Substitutions in a minibinder against a chelicerate palmitoyl-protein hydrolase

Target, a palmitoyl-protein hydrolase from Chelicerata: MRMTAWFDLCSLDPNGREDEPGIKAAAEGIHRLIADEEKAGISSDRIVLGGFSMGGALALYSGLRYPKPLAGILGLSCWLPLFKHFPAAAVGNHDTPIMMCHGDCDDLVPMRWGQLTADLLKTFVKDVTFRQYKGMGHSSCEELRDGRPSSGRHPHMGS

Starting binder: MKKYKIRKVNGKIIVEIRGKGLTMEEILEIFMELLNEIMKKEGLEDVPFIIKEYDDFTKLVIL

The predicted pose of the binder on its target:
């Protein structure tokens, strides 16, 4: 199994230790990618920055630390790293739409962390949406609920 | 109905949705379903991505 390790995950406790240097370095990498897209002709306001799990955490952090407006920020099953540094650490994208999606059965990244993140963001970002998906775990798909392999259709026949 | 292509370029997975008039909700539904399948196939657990909006299509790049 390949891990995309953008920064070290030191604790799954909201009050636990975080890899602050790793988080900041990863955000600088994302900022360079956005700047490269602008050089190639895509304005930052046509870019949605997003991710799942640690990738979503990185998207939230790096987006709020980016000085130019993005089209949006999308966080899936994630949290805001260095939570206690905000709102002071925010550099931009206060008017950028932020959407967070989270399953209420997520036992790896509890939905409570997503909710706390959304609640904090709402205090300084104008447009924050938090969507809850009932019965969804850390994976975004519940297709196996019917005992079928993924991507099956539901009804009886052909599902 | 198939409105997207998936390819791998320089180790990055690119999902391209062609067409005009797709809502962001429709685009997200396609990406949410595909993202789970791609993560399983590629052994990925934590994926950042960018979505680039062009006039005639949208690209999602999994980083």
């Amino acid at each position: 199994m390949r891990m995309t390790a953008w920064f070290d995950l030191c604790s799954l406790d909201p009050n636990g230790r975080e890899d602050e240097p790793g988080i900041k370095a990863a955000a600088e990498g994302i900022h360079r990618l956005i700047a490269d897209e602008e050089k190639a002709g895509i304005s930052s306001d046509r870019i949605v920055l997003g991710g799942f799990s640690m990738g979503g955490a990185l998207a939230l952090y790096s987006g709020l630390r980016y000085p130019k407006p993005l089209a949006g920020i999308l966080g899936l099953s994630c949290w805001l790293p260095l939570f206690k540094h905000f709102p002071a650490a925010a550099v931009g994208n206060h008017d950028t739409p932020i959407m967070m999606c989270h399953g209420d059965c997520d036992d790896l990244v509890p939905m409570r962390w997503g909710q706390l993140t959304a609640d904090l963001l709402k205090t300084f970002v104008k447009d924050v949406t938090f969507r809850q998906y009932k019965g969804m775990g850390h994976s975004s798909c519940e297709e196996l609920r019917d005992g079928r392999p993924s991507s099956g259709r539901h009804p009886h026949m052909g599902s | 109905m198939k409105k997207y292509k998936i390819r791998k370029v320089n180790g990055k997975i690119i999902v391209e949705i062609r067409g005009k008039g797709l809502t962001m909700e429709e685009i997200l539904e396609i990406f949410m379903e595909l993202l789970n399948e791609i993560m399983k196939k590629e052994g990925l657990e934590d994926v950042p991505f960018i979505i680039k909006e062009y006039d005639d299509f949208t690209k999602l790049v999994i980083l």

All structures and outcomes below were predicted computationally, and none has been tested by experiment.

The loop substitution D55→Y ranked about level with the starting design, which was retained. The aspartate's salt bridge to target R46 gave way to a glancing contact. The binder also shifted, and new contacts, including a salt bridge from its R7 to target E37, may have offset the loss.

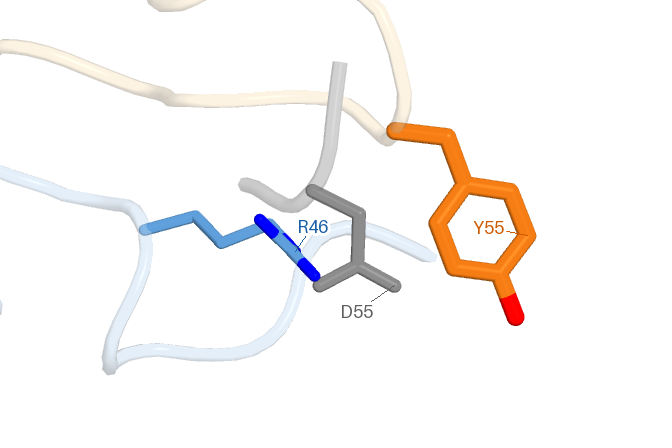
D55→Y beside target R46, with the old binder laid onto the new pose, the old side chain gray, the new one orange and the target's residues blue. The close-ups each come from a single predicted structure, whose polar contacts are dashed; the text follows the consensus of the predictions, so the two can differ.

D46→N/E53→Q outperformed the starting design in silico and became the best design so far. In the binder's loop, N46 kept the contacts with target S53 and M54 and added a backbone hydrogen bond to target W6. In its third strand, Q53 stayed paired with the backbone of target R46 and gained further hydrogen bonding and packing there. Both substitutions removed a negative charge, but their effects were not separated.

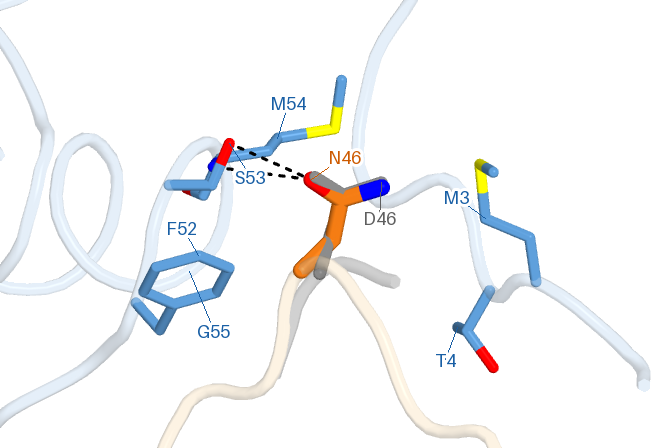
D46→N with target S53, M54 and G55.

Adding V47→N in the same loop was predicted to strengthen binding greatly, and it was carried forward. Valine had made a backbone hydrogen bond with target F52, whereas asparagine only brushed target M3, W6 and G55. The binder repositioned, moving M24 of its helix from target V48 to G72, L74 and M99. The benefit may have come from this new seating more than from the asparagine's own contacts.

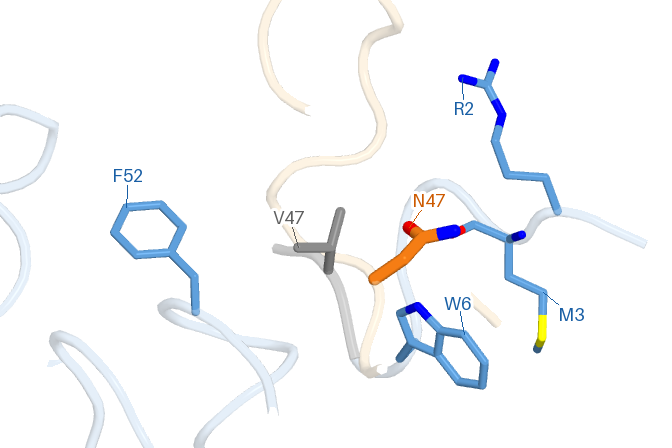
V47→N with target M3, W6 and F52.

E33→Q/K52→T ranked worse than the best design so far. On the binder's helix, Q33 grazed target R145, where glutamate had made no lasting contact. On its strand, T52 still met target I42 but lost the lysine's salt bridge to target E37, a plausible cost that this pair did not isolate.

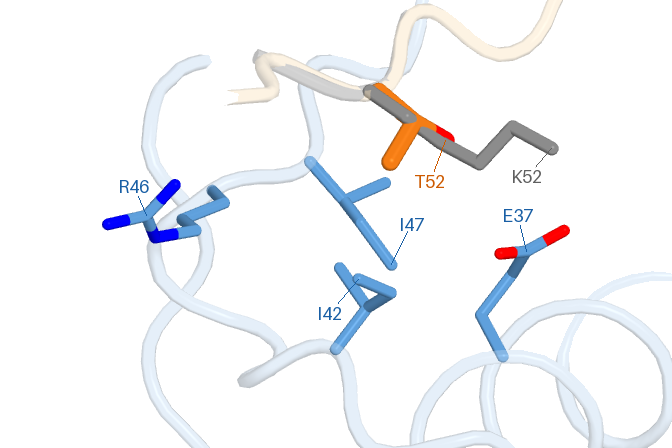
K52→T with target E37 and I42.

Predicted binding was much weaker with L35→R/I51→D. In the binder's helix, R35 kept the contact with target F52 but not C141. In its strand, D51 lost both backbone pairing and packing with target V48, and the binder adopted a different pose. Either new charge could have been poorly tolerated at these largely nonpolar sites.

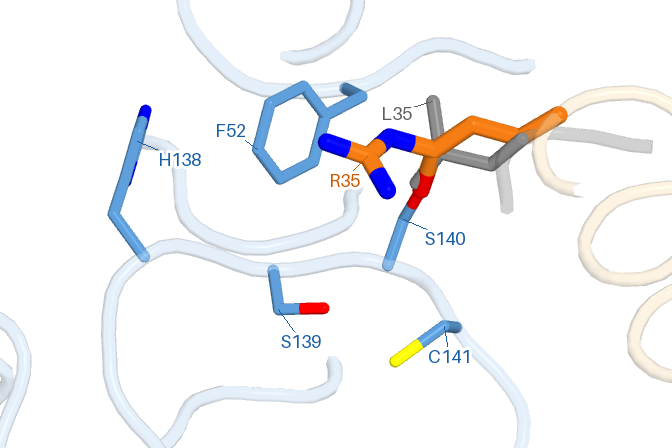
L35→R with target F52 and C141.

L63→F, at the binder's C terminus, ranked far worse. Leucine had rested against target L33, and phenylalanine reached target W6 as well. However, binder F49, I50 and I51 lost packing against target L74, L49 and V48, respectively, suggesting that the larger ring fitted at the strand's expense.

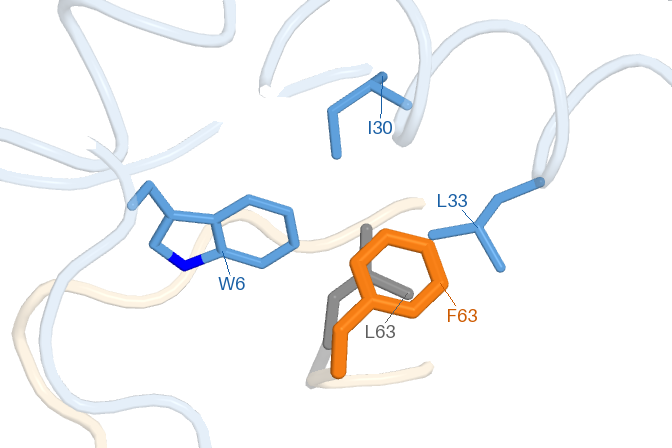
L63→F with target W6, I30 and L33.

The loop variant N46→S underperformed in silico. Serine preserved the backbone hydrogen bond that asparagine made with target G55 in the best design so far, but no longer lay against target M54, perhaps because it is shorter. Binder L28 also lost contact with target L74 and L76.

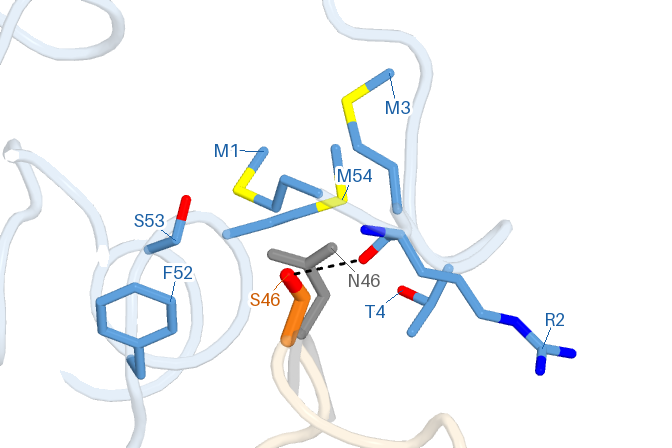
N46→S with target F52, S53 and M54.

G43→L was predicted to destabilize the complex severely. Neither residue held a steady contact with the target, so direct interactions did not explain the result. Glycine may permit a loop conformation that leucine disfavors, which would fit the packing lost by binder F31, F49 and I50 on either side of the loop.

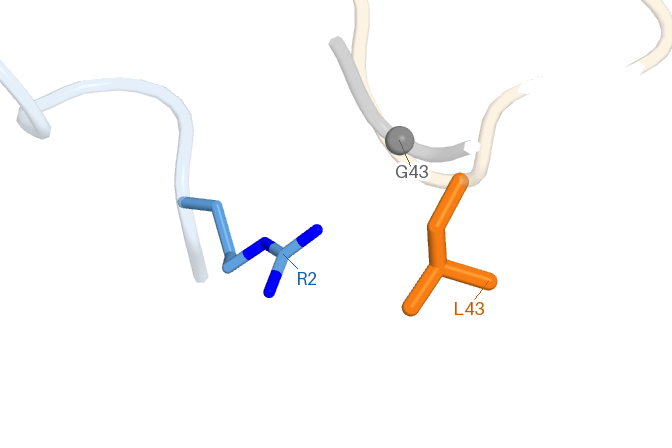
G43→L near target R2.

L35→K/K52→L ranked far below the best design so far. Binder K35 touched target F52 but lost C141. Binder L52 lay against target E37 and I47, giving up the salt bridge to E37 and the contact with target I42. Either substitution could have been responsible.

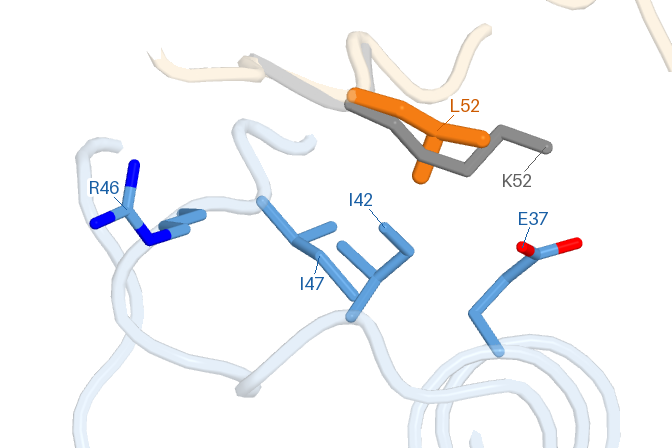
K52→L, from the double variant, with target E37, I42 and I47.

K52→L alone also made predicted binding much weaker, so the substitution at binder position 35 was not needed for a large loss. The binder shifted, and leucine paired with target V48 instead of meeting E37 and I42. Together with the threonine variant, this suggested that the lysine's salt bridge helps hold the strand in register.

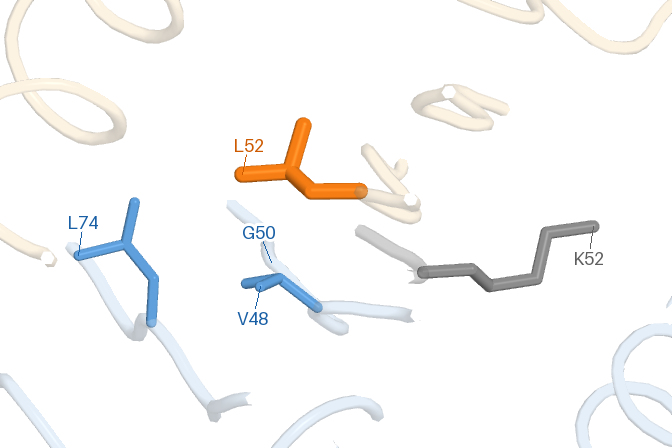
K52→L with target V48, G50 and L74, the old binder laid onto the new pose.

L35→E/Y54→M underperformed by a wide margin in silico. Binder M54 kept the tyrosine's contact with target I42, while binder E35 retained target F52 but lost C141, as arginine and lysine had. The pattern suggested that charge suits position 35 poorly, although that position was never changed alone.

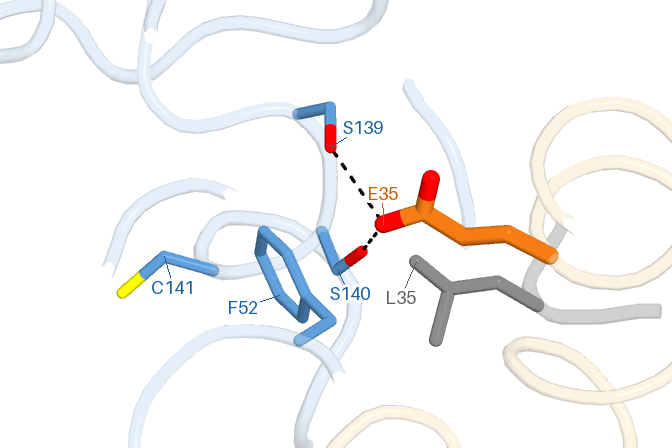
L35→E with target F52 and C141.

The charge reversal E45→K in the binder's loop was predicted to weaken binding sharply. Glutamate had leaned on target F52, whereas lysine found no stable partner. Binder I27, L28 and F31 also lost contacts, so the disturbance appeared to extend to the helix.

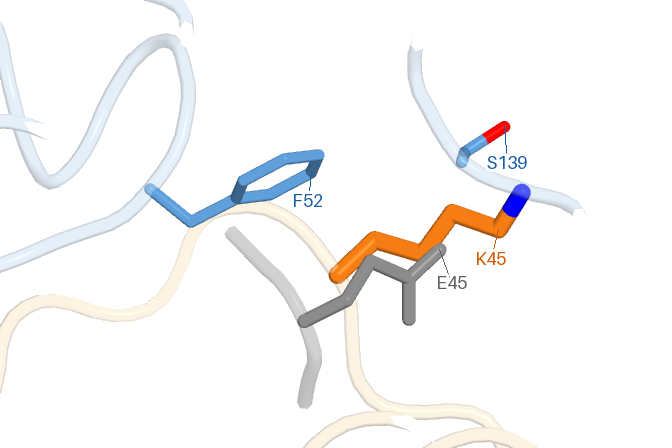
E45→K with target F52 and S139.

E45→Y also ranked worse than the best design so far, though less severely. Tyrosine maintained the contact with target F52, which may have limited the damage, but binder L28, F31 and F49 each lost some packing. Reaching F52 was evidently not enough to stand in for glutamate.

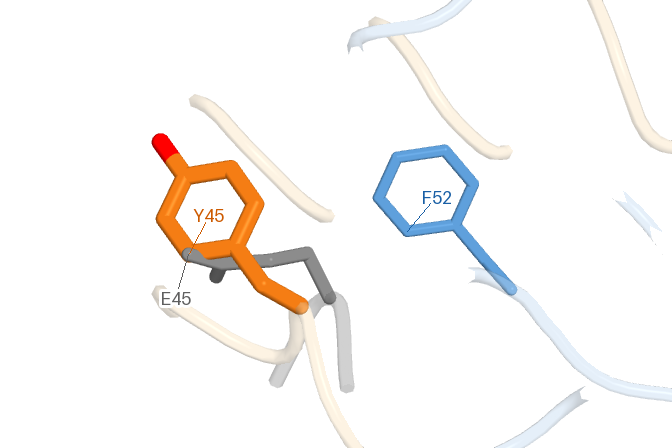
E45→Y with target F52.

In the binder's helix, M24→E was predicted to destabilize the complex markedly. Methionine had covered target G72, L74 and M99; glutamate kept only M99 and formed a salt bridge to target R131. The new ion pair apparently did not repay the loss of nonpolar packing.

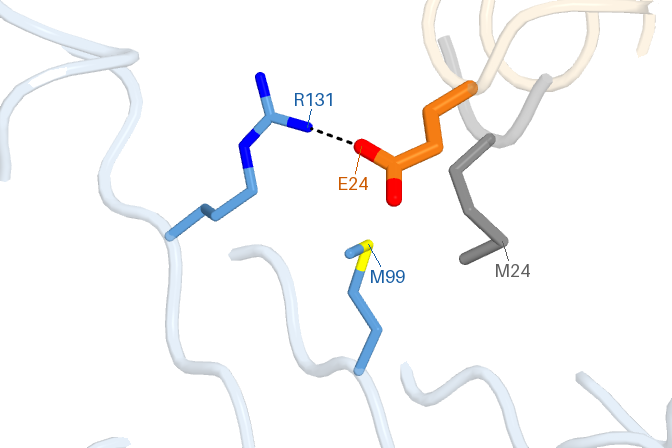
M24→E with target M99 and R131, the old binder laid onto the new pose.

The strand substitution I51→L ranked better and became the best design so far. Leucine made the same backbone pairing and side-chain contact with target V48 as isoleucine. Binder F49 now reached V48 too, while binder Q53 lost its packing against target R46. Moving the side-chain branch away from the backbone may have allowed a closer fit.

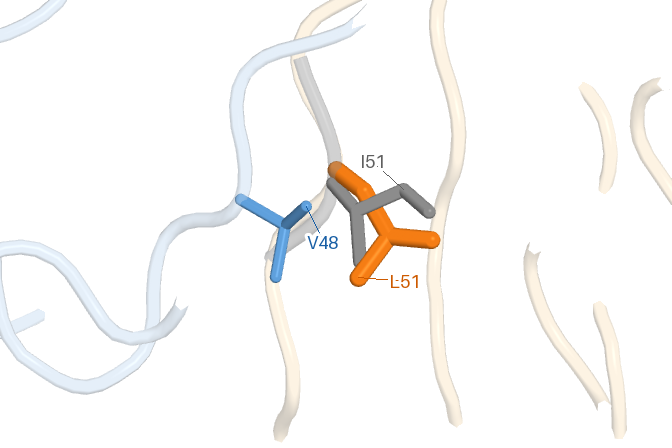
I51→L with target V48.

K40→Y, on the binder's helix, left predicted binding essentially unchanged and was not kept. Lysine had only skimmed target S139, and tyrosine settled against target F52 and C141. The contacts did not explain why this brought no gain.

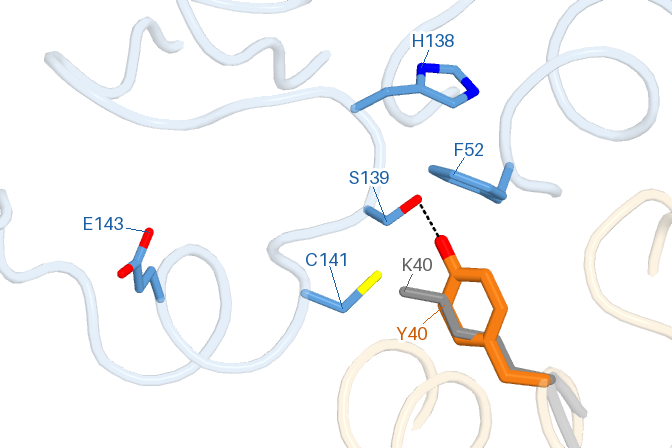
K40→Y with target F52, S139 and C141.

M32→F, on the same helix, ranked about the same as the best design so far and was not carried forward. Phenylalanine replaced marginal contacts with target L76 and C141 by firmer ones with target L76 and S140, suggesting that extra packing here mattered little.

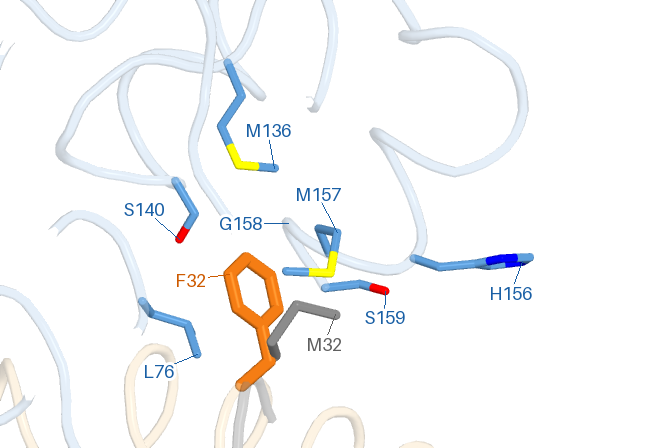
M32→F with target L76 and S140.

The best design overall carried D46→N/V47→N/I51→L/E53→Q. It ranked far better than the starting design, and its interface was predicted with confidence.

Final binder: MKKYKIRKVNGKIIVEIRGKGLTMEEILEIFMELLNEIMKKEGLENNPFILKQYDDFTKLVIL

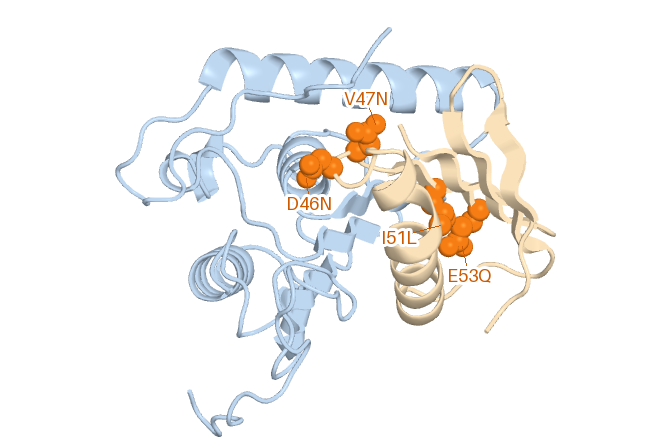
The final complex, with the target pale blue, the binder pale orange and the side chains that differ from the start as orange spheres.

Overall, the predictions favored a binder strand whose positions 49, 51 and 53 pair with the backbone of target G50, V48 and R46. Its preferred side chains included nonpolar F49 and I50, leucine over isoleucine at 51, and lysine at 52 to bridge to target E37. Alongside it, the binder's helix presented nonpolar M24, I27, L28, F31 and L35 to the target surface around V48, F52, L74, L76 and M99. The connecting loop did best with glycine at 43, glutamate at 45 and asparagine at 46 and 47. The predictions disfavored glutamate at binder position 24, loss of the lysine at 52, leucine at 43 and phenylalanine at 63, and probably charge at 35 or 51, which was tested only in double variants. Added aromatic contacts at binder positions 32 and 40 offered no predicted advantage.